The target is uL30, a protein of the large ribosomal subunit, here from Pseudomonadota bacteria. Its sequence is: MTAKEKNAAVKKIRVTLVKGTTQTLGKHRECVKGLGLRHRHHTVEVEDTPSIRGMINKVSYLVKVEGEA

The binding site combines helical residues (A3, K6, N7, K33, G34, L35, S51, I52), strand residues (K12, E45, V46, E47) and loop residues (V10, G36, L37, R38). The binder is a nanobody of 125 residues, starting from this sequence: QVQLQESGGGLVQAGGSLRLSCAASGRTSSLNAMGWFRQAPGKEREFVATINLVGGTTYYTDSVKGRFTISRDNAKNTVYLQMNSLKPDDTAVYYCAARSYVSLNYDDESRYNYWGQGTQVTVSS

This is the structural model for those sequences.
């Protein structure tokens, strides 16, 4: 398989930062930064892995995963 | 949707330096990381270096640490690989790669969804 074909098999989800981080714990701000989220209303695509899901769960109150409750 | 164009490859003597450039065009605002892989004749393509475009964190394969530096020019959507103290073992086709999503597997080529055509680097003894 080519790198492009292997990449097409990688499961990805979309995550949006819905709350600002100025009054949050430093660990949570670093988690948001690690998810690639730059500002409120920013939507990024992330790889759907247990590690990234753990990051999302840590800051679940700040983010929304597209297509999930 | 994103096109990558490498430049700066060539022939250089051992101990010399080269600077590779990779210019990104198209929907570049979606890019999360840009980096370099290389493939020597008869070998598998291997990770060289990558830079996260959010925060600027860099990663390198062990064999190039201290000799290669990856950097970016945000204004021009361009990433550079400064290659110093070049060795014959660095001879390879160097590919620019980019990823439009967040992944923790920064050295896995399957996590890069945009690729350039490659530029040849040849280090003579």
């Amino acid at each position: 398989m080519t790198a492009k074909e292997k990449n097409a098999a990688v499961k990805k989800i979309r995550v949006t930062l819905v709350k600002g981080t100025t009054q949050t714990l430093g660990k949570h701000r670093e988690c948001v930064k690690g998810l690639g989220l730059r500002h409120r209303h920013h939507t990024v695509e992330v790889e759907d892995t247990p590690s990234i899901r753990g990051m999302i769960n840590k800051v679940s109150y700040l983010v929304k995963v597209e297509g999930e409750a | 949707q994103v096109q990558l164009q490498e430049s700066g490859g060539g022939l250089v003597q051992a101990g010399g330096s080269l600077r590779l450039s990779c210019a990104a065009s198209g929907r570049t605002s979606s890019l999360n990381a840009m980096g370099w892989f290389r493939q020597a004749p008869g070998k598998e393509r291997e990770f060289v270096a990558t830079i996260n475009l959010v925060g600027g964190t860099t990663y390198y394969t062990d064999s190039v640490k201290g000799r290669f530096t990856i950097s970016r020019d945000n204004a021009k959507n361009t990433v550079y690989l400064q290659m110093n103290s070049l060795k014959p073992d660095d001879t390879a086709v160097y590919y620019c790669a980019a990823r439009s999503y967040v992944s923790l597997n920064y050295d896995d080529e399957s996590r890069y969804n945009y690729w350039g055509q490659g530029t040849q680097v040849t280090v003579s003894s």

Numbering runs sequentially along each chain and follows no antibody scheme. All structures and binding effects described here are computed predictions, not measurements.

At the start, the nanobody engages mainly through its CDR3 loop, using Y101 to L104, S110 and R111. Its CDR2 residue V54 and framework residue W115 also touch the target. Each design changes binder positions in the running best, initially the starting sequence, and is compared with it.

## Design 1: positions 100 and 102

Changing S to K at position 100 and V to N at position 102 is predicted to be strongly deleterious. In CDR3, S100 only grazes target E45, whereas V102 rests against target L35 and V46 and forms backbone hydrogen bonds with E45 and E47. The variant has no reliable pose. Burying a polar amide against hydrophobic residues is a plausible cost, but the two changes cannot be separated here.

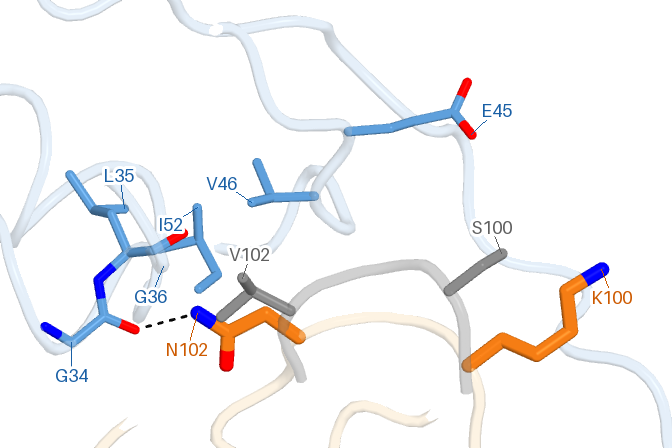
V to N at position 102 and S to K at position 100, with old side chains gray, new ones orange and target residues, including L35, E45 and V46, blue. Here and below, any dashes link polar atoms that lie close in one sampled model; the discussion ignores those that don't recur across predictions.

## Design 2: positions 102 and 112

With V to K at position 102 and Y to Q at position 112, the nanobody is predicted to bind much worse. Again no dependable pose emerges. Y112, in CDR3, has only marginal contact with target N7, so suspicion falls on the charged lysine facing L35 and V46, although neither change is isolated.

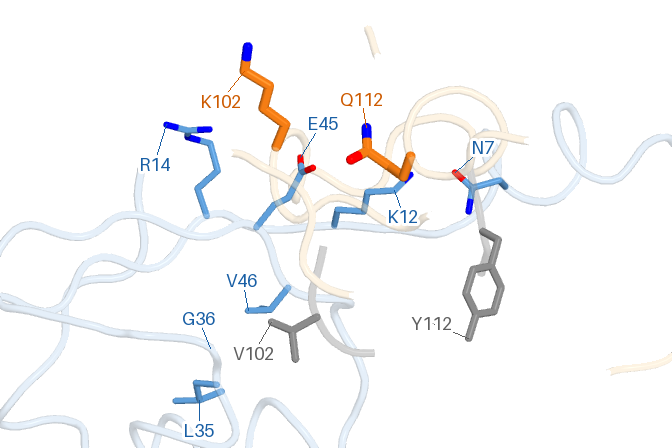
V to K at position 102 and Y to Q at position 112, overlaid on the earlier pose near target N7, L35 and V46.

## Design 3: position 111

R to K at position 111 is predicted to be neutral. The CDR3 arginine lies against target V10 and E47 and forms a salt bridge with E47. Lysine gives up V10 but keeps the packing and salt bridge with E47, suggesting that either long, positive side chain can serve. The running best retains arginine.

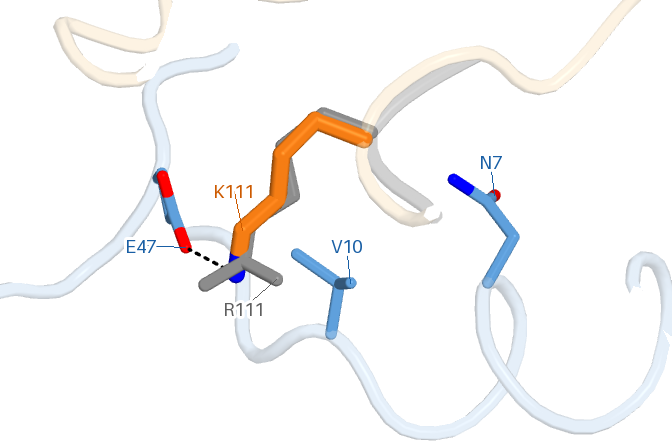
R to K at position 111, with target N7, V10 and E47.

## Design 4: position 102

The modelled interface deteriorates with V to N at position 102 alone. The variant cannot be placed with confidence. Asparagine is close to valine in size and has the same backbone hydrogen-bonding groups, so the likely problem is its polarity beside target L35 and V46. Valine's preference for an extended backbone may also favor pairing with the target strand.

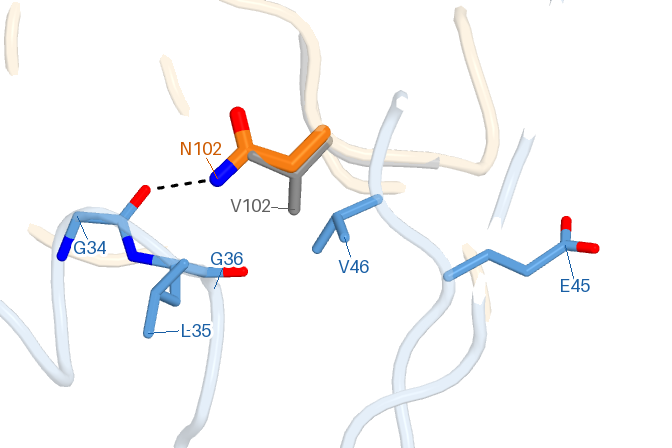
V to N at position 102, with target L35, E45 and V46.

## Design 5: positions 55 and 101

Together, G to S at position 55 and Y to H at position 101 are predicted to be deleterious. Position 55, in CDR2, skims target K33 with either residue. Y101 hydrogen-bonds to target N7 and spreads across N7, V10, K12, E45 and E47. Histidine keeps K12, E45 and E47 and adds a hydrogen bond to E47, but loses N7 and V10. Binder S110 also loses its backbone hydrogen bond to N7. The smaller ring may not span the site, though the serine could contribute.

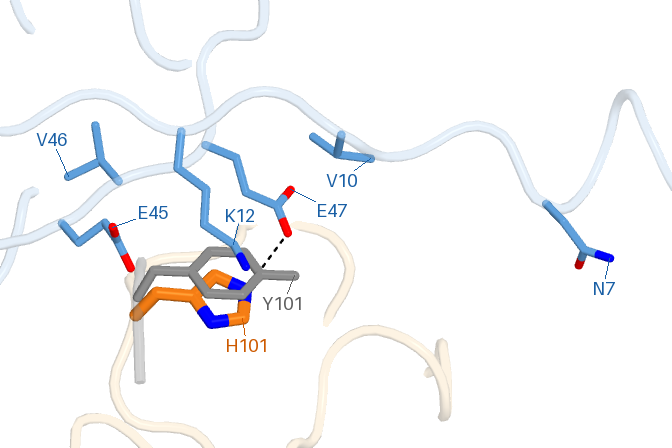
Y to H at position 101, with target N7, V10, K12, E45 and E47.

## Design 6: positions 53 and 54

A nanobody carrying L to N at position 53 and V to I at position 54 is predicted to bind worse. In CDR2, N53 brushes target R38 where leucine had no stable contact, and I54 covers target G36 and R38 as valine did. Elsewhere, binder L104 gains a backbone hydrogen bond to E47, while R111 stops packing against it. These mixed shifts give no clear explanation.

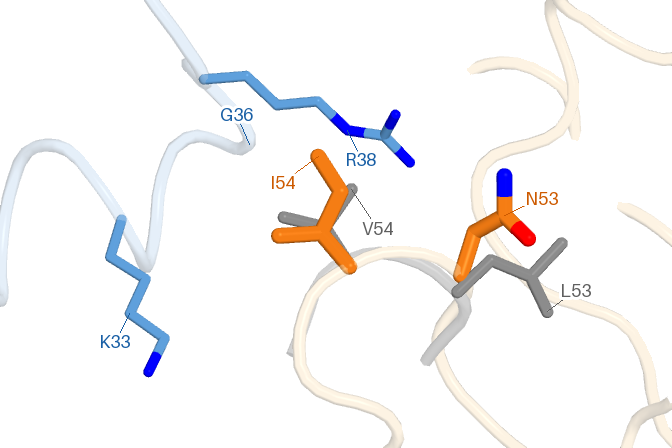
V to I at position 54 and L to N at position 53, with target K33, G36 and R38.

## Design 7: position 113

N to D at position 113 is predicted to be beneficial, and this design becomes the running best. The CDR3 asparagine just reaches target N7, and the aspartate has no persistent target contact, so contacts do not explain the gain. A negative charge might complement the target's lysine-rich N-terminal region or influence the loop's shape.

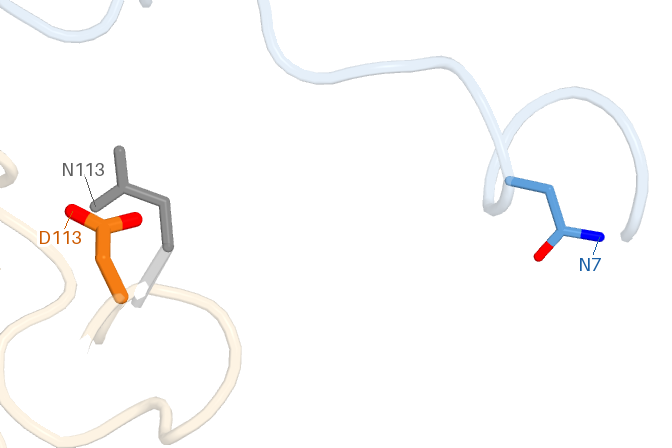
N to D at position 113, with target N7.

## Design 8: positions 102 and 104

The modelled interface deteriorates sharply with V to N at position 102 and L to Y at position 104. No convincing pose remains. In the running best, binder L104 nestles against target S51, I52 and M55, where tyrosine might be too bulky. However, asparagine at 102 was already unfavorable alone, so the tyrosine's own effect is uncertain.

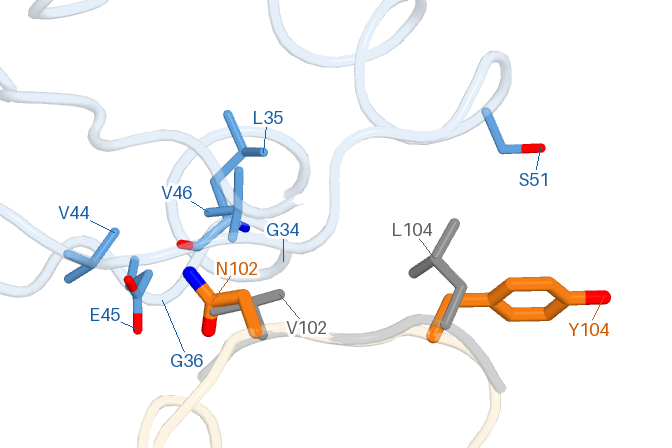
V to N at position 102 and L to Y at position 104, overlaid on the earlier pose near target L35, V46 and S51.

## Design 9: position 103

S to R at position 103 is predicted to be highly deleterious. This CDR3 serine sits against target E47 and hydrogen-bonds to it. Although arginine could in principle pair with glutamate, the variant yields no trustworthy pose. There may be too little room for a long side chain, whatever its charge.

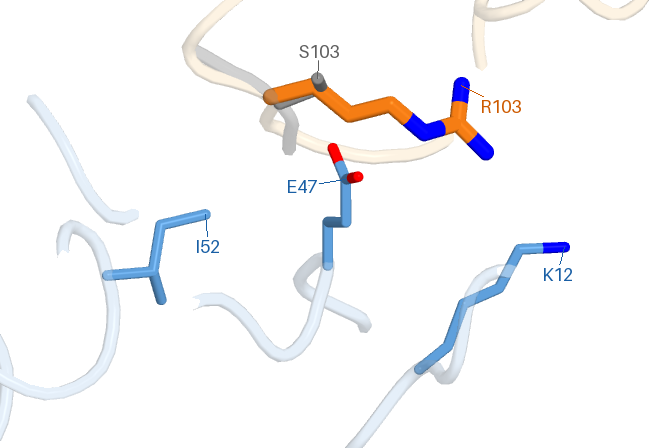
S to R at position 103, overlaid on the earlier pose near target K12, E47 and I52.

## Design 10: position 103

With S to N at position 103, the nanobody is predicted to bind far worse. Its pose is again unresolved. Asparagine can donate hydrogen bonds and is only modestly larger than serine, so the contact with target E47 appears to depend on the small size and exact reach of the hydroxyl side chain.

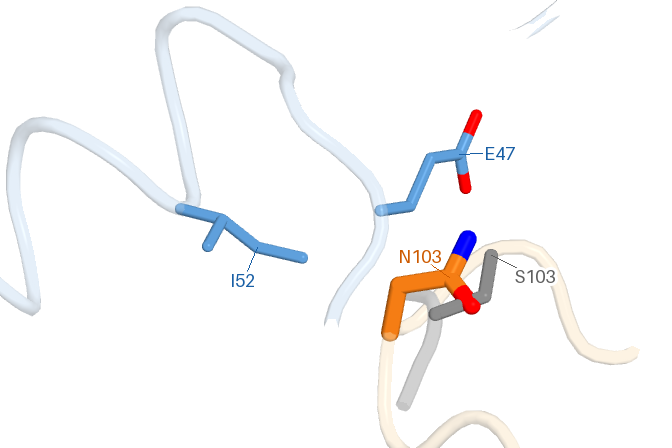
S to N at position 103, overlaid on the earlier pose near target E47 and I52.

## Design 11: positions 29 and 53

The modelled interface improves with S to W at position 29 and L to I at position 53. Both changes join D113 in the running best. W29, in CDR1, makes a glancing contact with target R38 that serine lacked, while position 53 grazes R38 before and after. Binder V54 now also packs against target K33. CDR2 may settle more closely onto the target, but neither change can be credited individually.

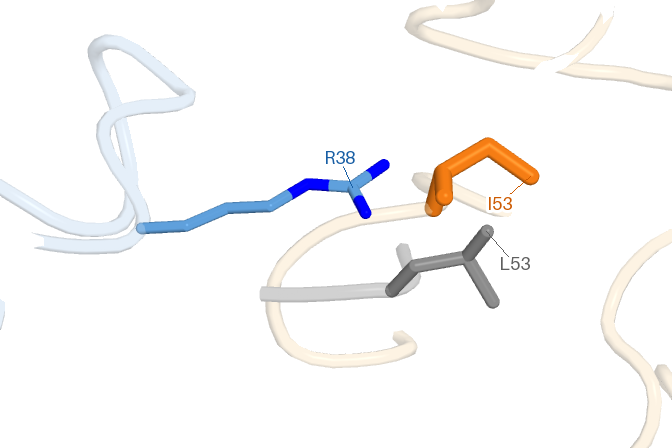
L to I at position 53, with target R38.

## Design 12: positions 55 and 111

Combining G to I at position 55 with R to M at position 111 is predicted to be severely deleterious. I55 packs against target K33, but neighboring V54 loses that contact. M111 keeps target V10 while losing the packing and salt bridge with E47. Binder Y101 loses its hydrogen bond to N7, although Y112 gains one through its backbone. The missing charge is a likely cause, with the isoleucine's share unknown.

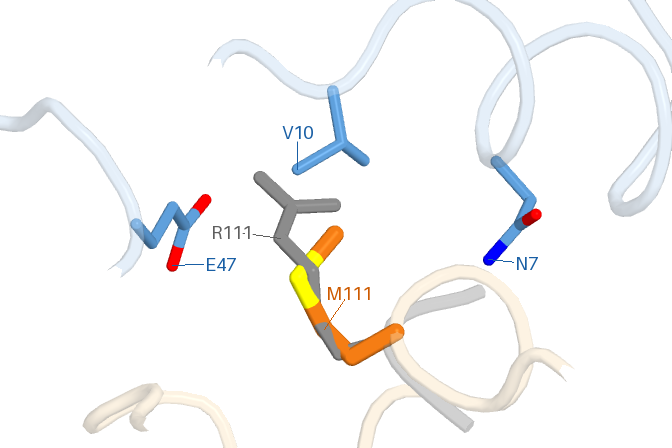
R to M at position 111, with target N7, V10 and E47.

## Design 13: positions 32 and 104

The pair N to I at position 32 and L to R at position 104 is predicted to bind much worse. The faint contact of CDR1 position 32 moves from target G36 to V44. R104 keeps leucine's contact with target I52 and adds M55, while binder V54 loses K33. A charge on this hydrophobic patch may be costly despite the added contact, but position 32 could also be responsible.

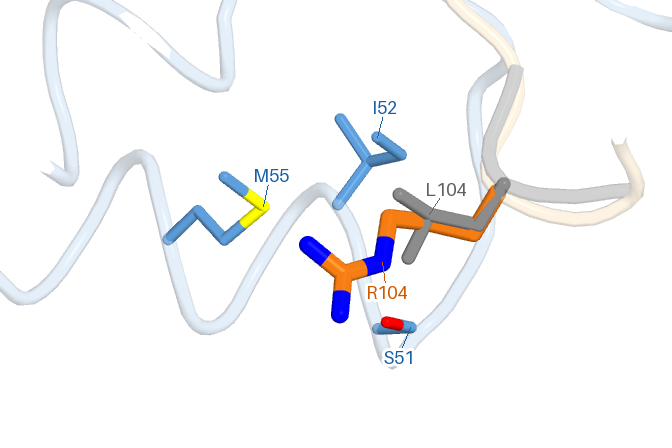
L to R at position 104, with target S51, I52 and M55.

## Design 14: position 111

With R to G at position 111, the modelled interface deteriorates greatly. Glycine loses the packing on target V10 and E47 and the salt bridge, leaving only a slight touch on N7. Binder V54 also loses K33, and Y101 loses its hydrogen bond to N7. Taken with the lysine and methionine designs, this suggests that a positive charge reaching E47 helps anchor the interface.

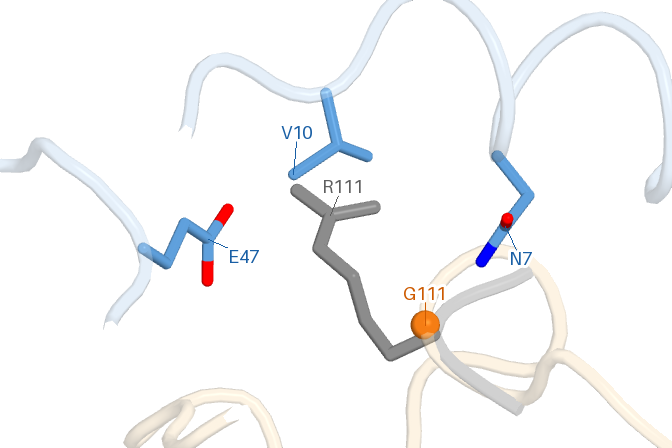
R to G at position 111, with target N7, V10 and E47.

## Design 15: positions 54 and 101

V to W at position 54 with Y to G at position 101 is predicted to be strongly deleterious. The complex has no well-defined pose. Tryptophan may crowd the spot where valine meets target K33, G36 and R38, while glycine removes the tyrosine's broad contact surface. Either could suffice.

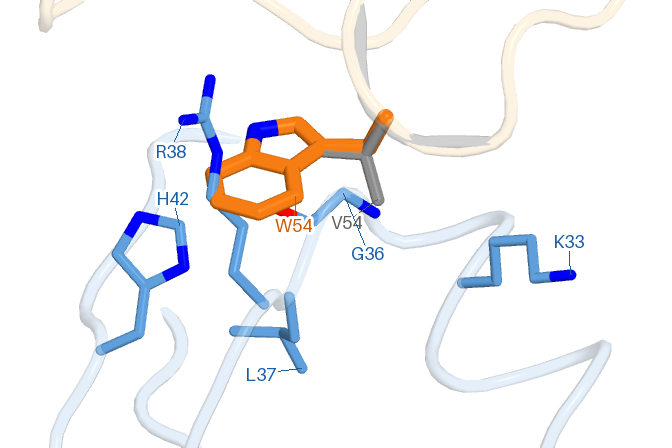
V to W at position 54, overlaid on the earlier pose near target K33, G36 and R38.

## Design 16: position 31

After L to W at position 31, the nanobody is predicted to bind far worse. Both residues make only minimal contact with target R38, so the contacts leave the loss unexplained. The larger ring might disturb the shape of CDR1 or neighboring loops.

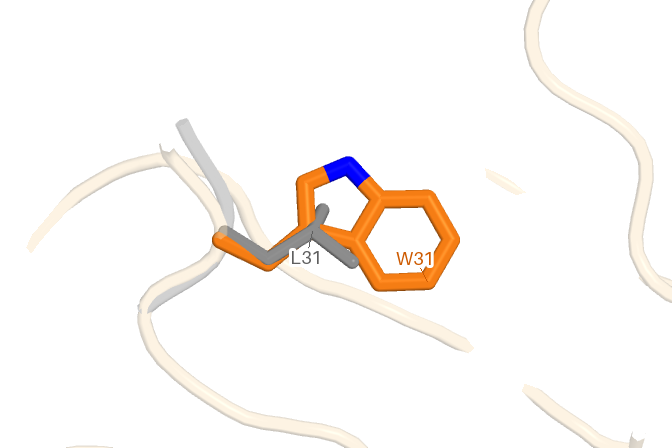
L to W at position 31, with no target residue close enough to be drawn.

## Design 17: position 53

I to V at position 53 is predicted to be neutral. Each side chain only brushes target R38, so removing one carbon presumably sacrifices little. Isoleucine stays in the running best.

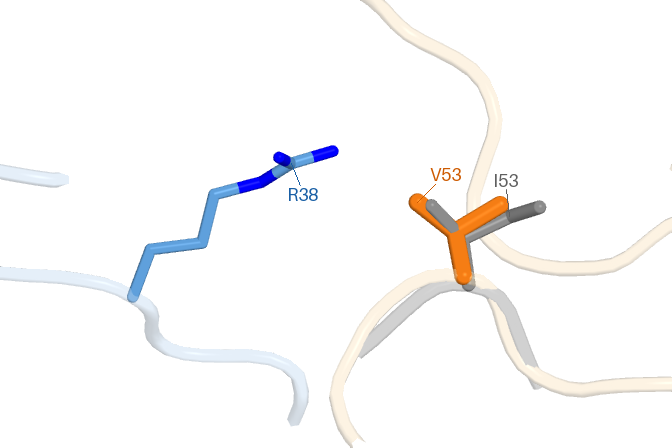
I to V at position 53, with target R38.

## Design 18: position 101

A large deterioration of the modelled interface follows Y to N at position 101. No reliable pose is found. The tyrosine hydrogen-bonds to target N7 and lies across V10, K12, E45 and E47. A short amide can form hydrogen bonds, but probably cannot match that reach or surface.

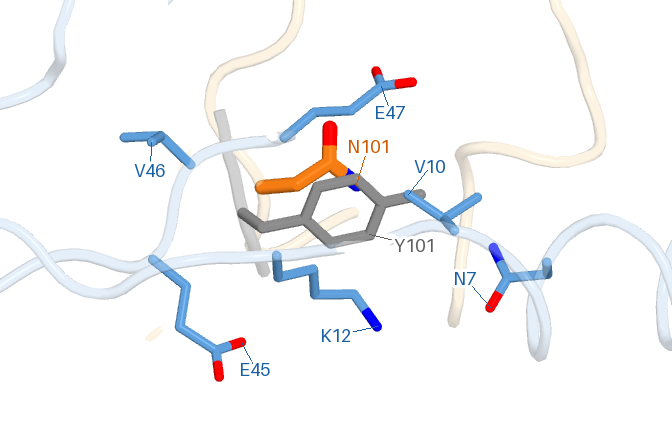
Y to N at position 101, overlaid on the earlier pose near target N7, V10, K12, E45 and E47.

## Design 19: position 101

Y to I at position 101 is predicted to be very deleterious. Isoleucine packs against target K12, V46 and E47 but loses N7, V10 and E45. Binder V102 gains contact with target V44, and N105 a hydrogen bond to E47. However, binder S110 and D113 lose their hydrogen bonds to N7, and S110 leaves K6. Hydrophobicity alone seems insufficient: tyrosine's long, hydroxyl-tipped ring may hold the target's N-terminal helix against CDR3.

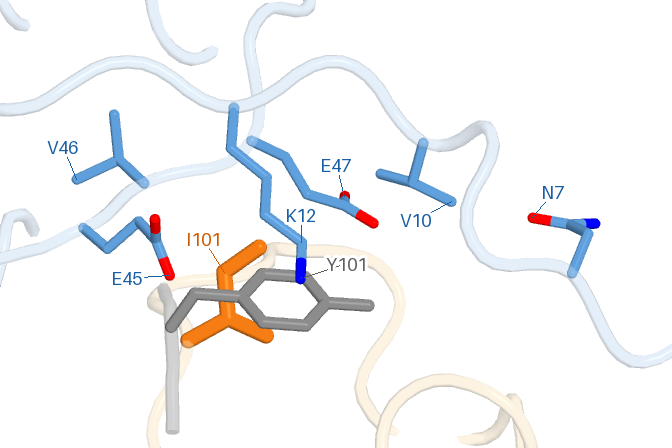
Y to I at position 101, with target N7, V10, K12, V46 and E47.

## What the target favors

The overall best is design 11, which carries S to W at position 29, L to I at position 53 and N to D at position 113. It is predicted to bind far better than the start, with moderate confidence in the modelled interface. In this complex, binder D113 hydrogen-bonds to target N7, and binder E109 and S110 rest against A3.

Its sequence is: QVQLQESGGGLVQAGGSLRLSCAASGRTWSLNAMGWFRQAPGKEREFVATINIVGGTTYYTDSVKGRFTISRDNAKNTVYLQMNSLKPDDTAVYYCAARSYVSLNYDDESRYDYWGQGTQVTVSS

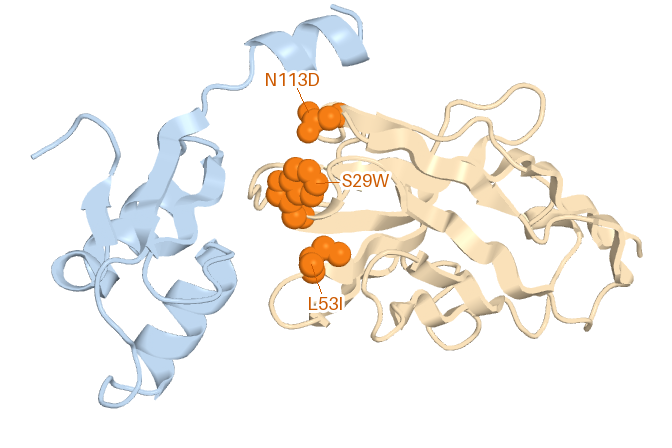
The final complex, with the target pale blue, the binder pale orange and side chains that differ from the start as orange spheres.

The predictions favor keeping the CDR3 core. Binder position 101 prefers tyrosine, reaching from the target strand to N7. Position 102 suits a compact hydrophobic valine against L35 and V46, with its backbone paired to the strand. Target E47 is best met by a small serine at 103 and a positive arginine or lysine at 111. Leucine at 104 against target I52 and valine at 54 against K33, G36 and R38 also look worth keeping, although their replacements were tested only in pairs.

The predicted gains lie around this core: aspartate at 113, and tryptophan at 29 together with isoleucine at 53, where valine serves about as well. The predictions disfavor smaller residues at 101, polar or charged ones at 102, larger ones at 103, loss of the charge at 111, and tryptophan at 31.